# Antibody Fv design against an archaeal DNA polymerase subunit beta

Target, DNA polymerase subunit beta from Candidatus Bathyarchaeota archaeon: MSKLVRDWRFWCEAIAKAAGEILGSCRVYVFGSVVKGRVTGGSDVDVLIVANQLPRNFRVRGKLKADIEEAANLPLYHPFEIHLATGKEVEENPIYREAVNSGVALPVRKVEK

Starting Fv, numbered sequentially along each chain: VH: EVQLVESGGGLVQPGGSLRLSCAASEFTVSSNDMSWVRQAPGKGLEWVSVIYPRGSTYYADSVKGRFTISRDNSKNTLYLQMNSLRAEDTGVYYCARNDNLHFDYWGQGTLVTVSS VL: DIQMTQSPSSLSASVGDRVTITCQASQDILTFLNWYQQKPGKAPKLLIFDASTLETGVPSRFSASGSGTDFTFTISSLQPEDIATYYCHQSLYNPTTFGQGTRLEIK

All structures and outcomes here came from comparing computer predictions, and none was measured.

Variant 1. Heavy-chain D33→Y replaced a CDR-H1 aspartate that lay against target G24 and S25, hydrogen-bonded to the S25 backbone and formed a salt bridge with target K110. Predicted affinity was far lower than for the starting design, which remained the incumbent. The Fv could no longer be placed reliably on the target. A bulky ring probably could not reproduce the carboxylate's close polar fit to this loop.

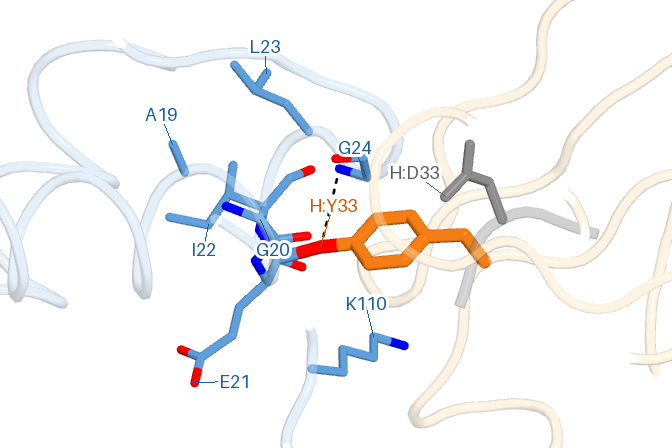
Heavy-chain D33→Y beside target A19 to G24 and K110, with the old side chain gray, the new one orange and target residues blue. Here and below, any dashes link polar atoms that lie close in one sampled model; the text follows the consensus of the predictions, so the two can differ.

Variant 2. Heavy-chain T28→L + Y58→I altered a CDR-H1 threonine that grazed target E112 and a CDR-H2 tyrosine resting on target Q53. Predicted affinity was essentially unchanged, and the pair was not kept. L28 found no lasting partner, while I58 still leaned on Q53, suggesting that an aliphatic side chain could supply that contact.

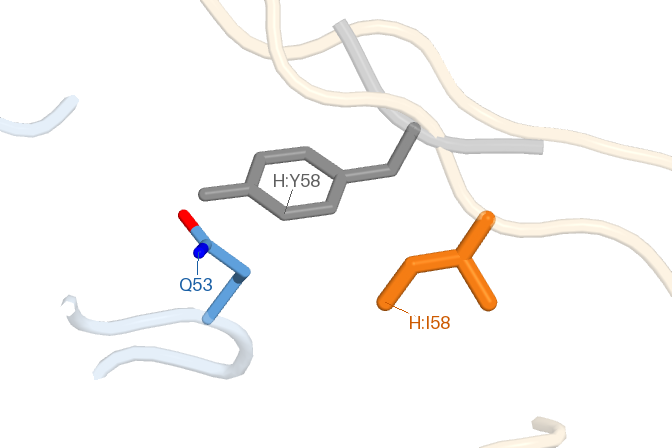
Heavy-chain Y58→I with target Q53.

Variant 3. Heavy-chain L101→D changed a CDR-H3 leucine that covered target S25, C26 and R27 and hydrogen-bonded to S25 through its own backbone. This was a large predicted loss, so the incumbent stayed. No dependable binding arrangement emerged. Despite the nearby arginine, the site seemed to need nonpolar bulk, and partly burying a carboxylate was probably costly.

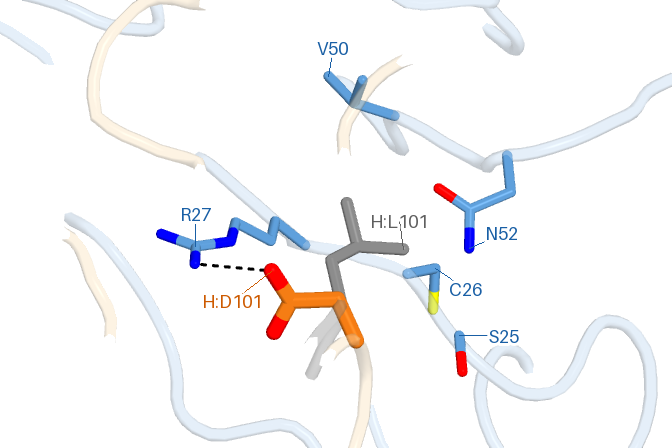
Heavy-chain L101→D among target S25, C26, R27, V50 and N52.

Variant 4. Light-chain T31→D replaced a CDR-L1 threonine that only brushed target R27 and V100. The variant was expected to be a stronger binder and became the incumbent. D31 formed a salt bridge with R27, which was already paired with light-chain D50, and light-chain Y93 gained a hydrogen bond to target E91. The added charge pairing apparently outweighed the contacts lost between CDR-H3 and R27 and between light-chain F32 and target Y29.

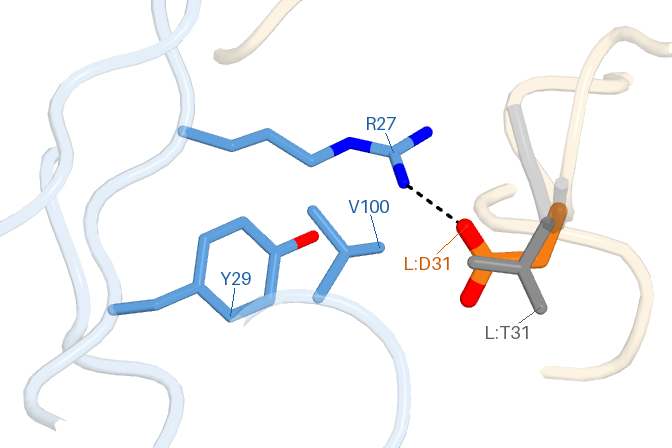
Light-chain T31→D near target R27, Y29 and V100.

Variant 5. Heavy-chain D33→S shortened the aspartate that, in the incumbent, sat against target G24 and S25 and hydrogen-bonded to S25, including its backbone. The modelled interface deteriorated sharply, and the change was dropped. The position of the Fv became uncertain. Since both a larger and a smaller residue had now fared badly, aspartate's particular reach and charge probably mattered.

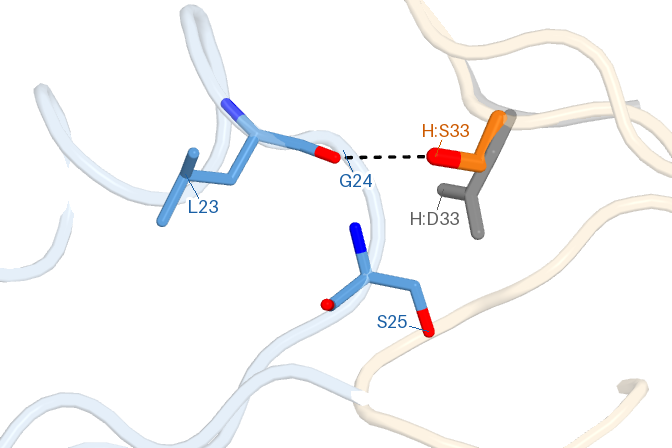
Heavy-chain D33→S beside target L23, G24 and S25.

Variant 6. Heavy-chain Y52→Q exchanged a CDR-H2 tyrosine that hydrogen-bonded to target N52 and lay against target Q53. The result was a large predicted gain and a new incumbent. Q52 hydrogen-bonded to the Q53 backbone. Elsewhere, heavy-chain R54 settled against target D67, heavy-chain L101 regained target R27, and the light-chain Y93 backbone bonded to target N52. The slimmer, flexible amide may have let both chains seat more closely.

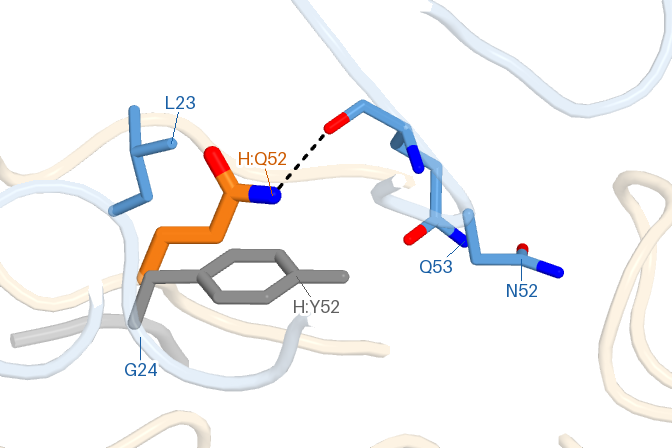
Heavy-chain Y52→Q with target L23, G24, N52 and Q53.

Variant 7. Heavy-chain N100→D + light-chain L92→V altered both third CDR loops. The asparagine had touched target V108 and made a backbone hydrogen bond to target S25, while the leucine had rested on target G87. The pair was predicted to be very harmful and was discarded. It yielded no trustworthy model of the complex. An unwelcome charge or a shortened nonpolar contact could have been responsible, and their effects could not be separated.

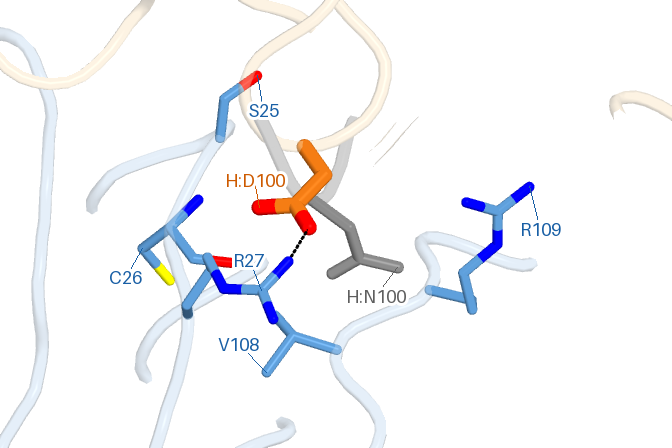
Heavy-chain N100→D near target S25, C26, R27, V108 and R109.

Variant 8. Heavy-chain Y58→S removed the ring that lay on target Q53. Predicted affinity was lower, and the tyrosine was retained. S58 hydrogen-bonded to Q53, and heavy-chain D99 gained a salt bridge with target K110, but light-chain N94 lost its hold on Q53 and heavy-chain R54 stopped packing against target D67. Given the tolerance of isoleucine in variant 2, side-chain bulk seemed more useful here than a hydrogen bond.

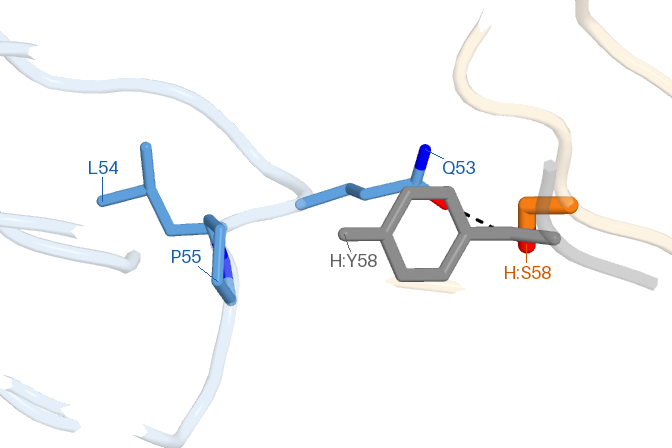
Heavy-chain Y58→S beside target Q53, L54 and P55.

Variant 9. Light-chain T96→S took a methyl group from a CDR-L3 residue in marginal contact with target N52. This variant was expected to be a weaker binder and was set aside. Serine was just as peripheral, although heavy-chain R54 no longer packed against target D67. The local contacts did not explain the result.

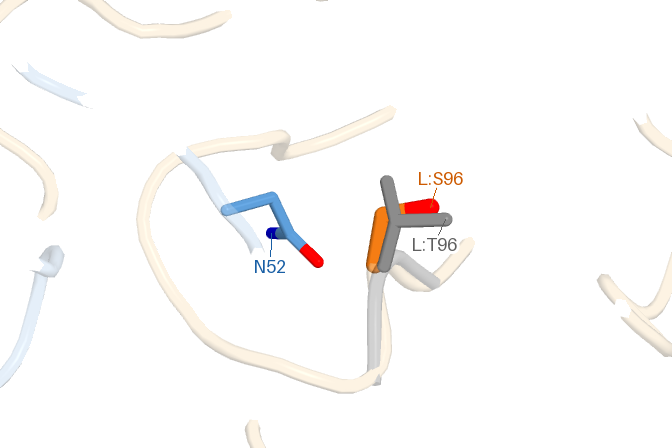
Light-chain T96→S with target N52.

Variant 10. Light-chain L92→S replaced the CDR-L3 leucine lying on target G87. Predicted affinity fell steeply, leaving the incumbent in place. S92 made a backbone-to-backbone hydrogen bond with G87, but light-chain Y93 lost its packing on target G87 and E91, and light-chain D28 came close to the similarly charged E91. The leucine probably both covered the surface left open by glycine and held its neighbors in position.

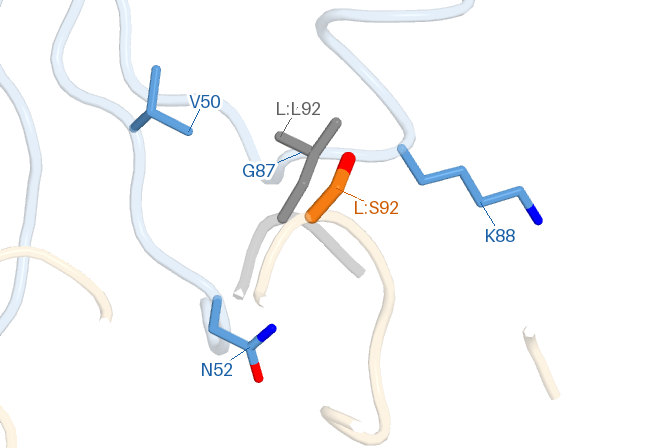
Light-chain L92→S among target V50, N52, G87 and K88.

Variant 11. Heavy-chain R54→V + light-chain E55→D changed two charged residues. The CDR-H2 arginine had touched target I22 and formed a salt bridge with target D67, though it sat near the positive target K63. The CDR-L2 glutamate had paired with target R109. The modelled interface deteriorated, and neither change was kept. V54 reached only I22, and D55 had no consistent partner. Losing either salt bridge, or the arginine's reach, may have contributed.

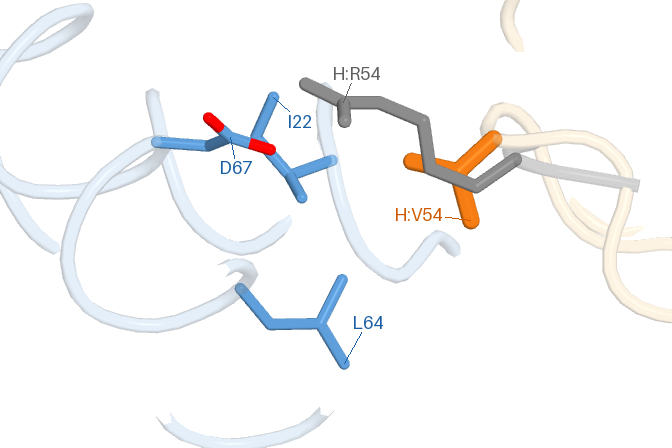
Heavy-chain R54→V near target I22, L64 and D67.

Variant 12. Light-chain T96→N revisited the threonine at the fringe of target N52. The change was predicted to be harmless but brought no clear gain, so it was not adopted. N96 hydrogen-bonded to N52, while light-chain Y93 lost its own backbone bond to that residue and its contact with target G87. The design seemed to have traded one interaction for another.

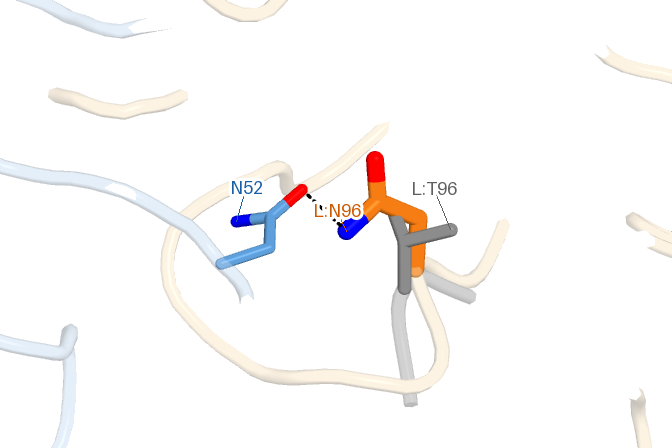
Light-chain T96→N with target N52.

Variant 13. Light-chain Y93→R replaced a CDR-L3 tyrosine that spread across target G87, K88 and E91, hydrogen-bonding to E91 and, through its backbone, to target N52. The outcome was a predicted loss, and the incumbent stood. R93 formed a salt bridge with E91 and still touched K88, but gave up G87 and the N52 bond. Broad coverage of this helix by a ring appeared to be worth more than the charge pair.

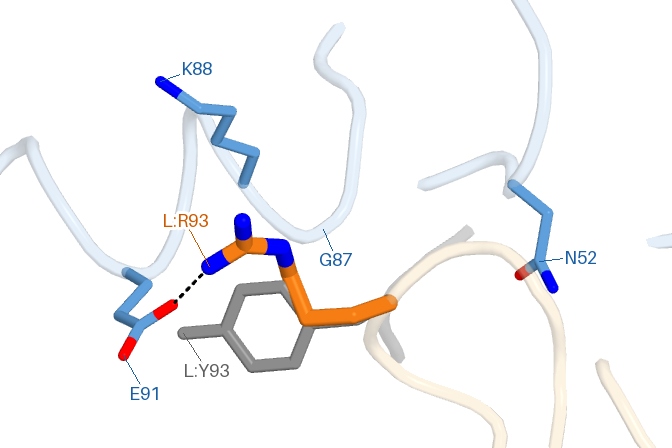
Light-chain Y93→R with target N52, G87, K88 and E91.

Variant 14. Heavy-chain S56→I + light-chain Y93→F changed a CDR-H2 serine with no regular target partner and the tyrosine covering target G87, K88 and E91. The modelled interface improved, and this variant became the incumbent. I56 made a new nonpolar contact with target L64. F93 kept the ring contacts and the backbone bond to target N52, losing the hydrogen bond to E91. The added hydrophobic contact was a plausible cause, but neither change was tested alone.

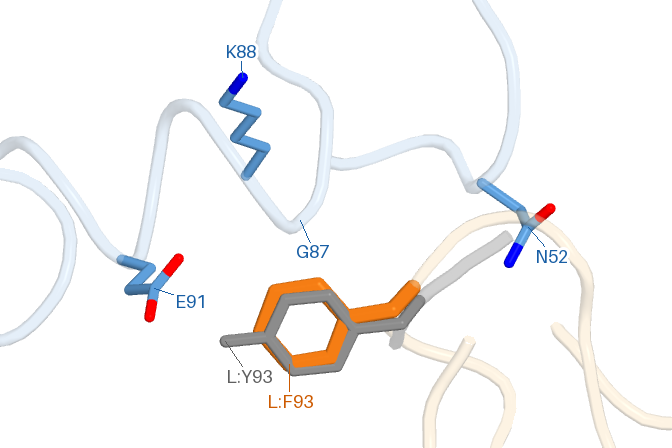
Light-chain Y93→F with target N52, G87, K88 and E91.

Variant 15. Heavy-chain Y58→L + light-chain N94→F altered two residues that met at target Q53. The tyrosine had also touched target L54, and the CDR-L3 asparagine had hydrogen-bonded to Q53. The variant was expected to be a much weaker binder and was rejected. L58 kept only Q53, while F94 lay on target N52. Heavy-chain Q52 and light-chain S91 lost their hydrogen bonds to this target loop. Disruption of that polar network was a likely reason, though the blame could not be divided.

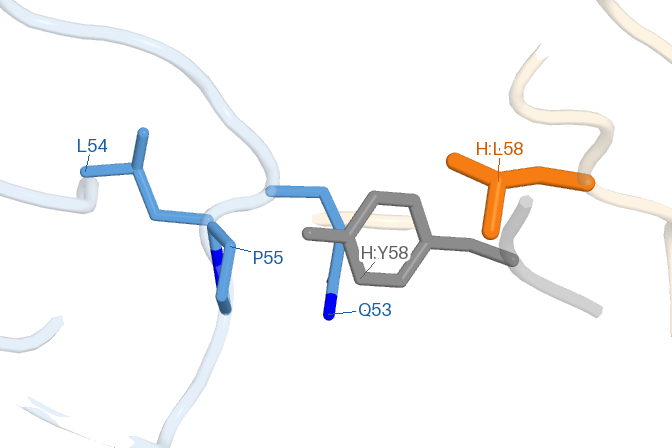
Heavy-chain Y58→L beside target Q53, L54 and P55.

Variant 16. Light-chain D50→E lengthened the CDR-L2 acid that lay against target R27 and formed a salt bridge with it. Predicted affinity stayed about level, and the aspartate was kept. E50 preserved both interactions, presumably because the flexible arginine could accommodate either length.

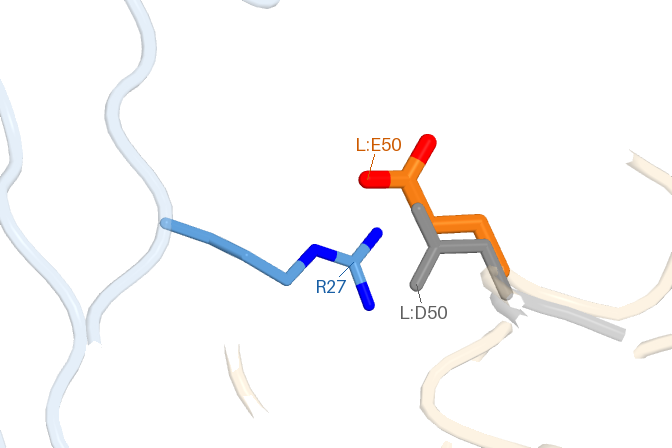
Light-chain D50→E with target R27.

Variant 17. Heavy-chain R54→Y replaced the arginine that now contacted target I22, L64 and D67, with a salt bridge to D67. The modelled interface was about as good as before, so the incumbent remained. Y54 instead rested on target L23, P55 and L64. Nonpolar contact apparently compensated for the salt bridge, suggesting that a large side chain could serve here with or without charge.

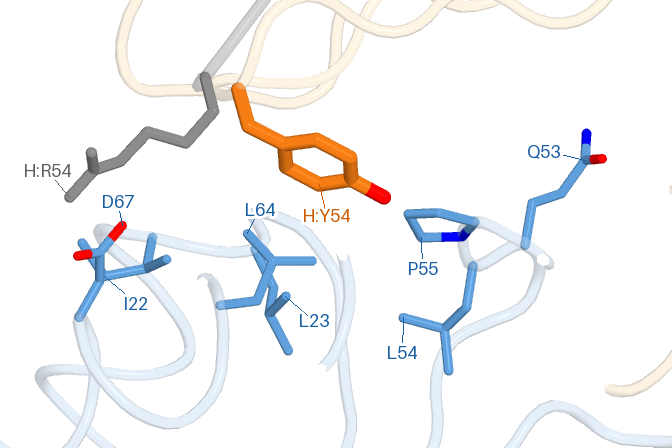
Heavy-chain R54→Y among target I22, L23, Q53, L54, P55, L64 and D67.

Variant 18. Light-chain D31→K + N94→Y changed the aspartate paired with target R27 and the asparagine hydrogen-bonded to target Q53. A large predicted loss followed, and both changes were dropped. K31 bonded to the backbone of target V100 instead of pairing with R27. Y94 lay against target N52 and Q53 without the hydrogen bond, and heavy-chain Q52 also lost its bond to Q53. The charge reversal, crowding by the ring, or both could have been responsible.

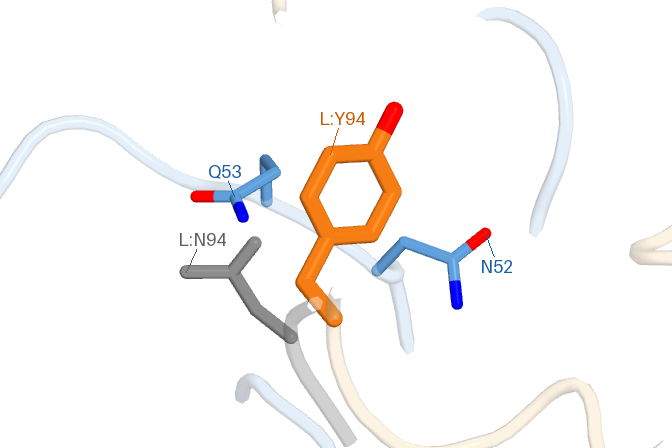
Light-chain N94→Y with target N52 and Q53.

The best design overall was variant 14, carrying heavy-chain Y52→Q + S56→I and light-chain T31→D + Y93→F. Its interface was confidently modelled, and its predicted affinity was far higher than at the start.

Final Fv: VH: EVQLVESGGGLVQPGGSLRLSCAASEFTVSSNDMSWVRQAPGKGLEWVSVIQPRGITYYADSVKGRFTISRDNSKNTLYLQMNSLRAEDTGVYYCARNDNLHFDYWGQGTLVTVSS VL: DIQMTQSPSSLSASVGDRVTITCQASQDILDFLNWYQQKPGKAPKLLIFDASTLETGVPSRFSASGSGTDFTFTISSLQPEDIATYYCHQSLFNPTTFGQGTRLEIK

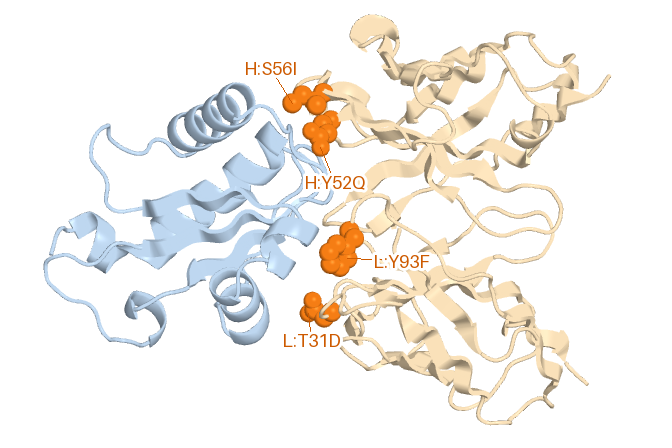
The whole final complex, with the target pale blue, the Fv pale orange and side chains that differ from the start as orange spheres.

Against target G24 to R27, the predictions favored aspartate at heavy-chain 33 and leucine at heavy-chain 101, with heavy-chain N100 alongside. They favored acids around target R27, namely aspartate at light-chain 31 and either acid at light-chain 50. At target N52 and Q53, they favored amides at heavy-chain 52 and light-chain 94, supported by a bulky heavy-chain 58. The target helix bearing G87 to E91 was best covered by leucine at light-chain 92 and an aromatic ring at light-chain 93. Near target L64, arginine or tyrosine suited heavy-chain 54, and isoleucine at heavy-chain 56 was part of a favorable pair.

The predictions argued against tyrosine or serine at heavy-chain 33, an acid at heavy-chain 101, serine at heavy-chain 58 or light-chain 92 or 96, and arginine at light-chain 93. Rings at light-chain 94 and lysine at light-chain 31 were also suspect, although tested only alongside other changes. A new hydrogen bond or salt bridge was generally not favored when it came at the cost of a large side chain's packing.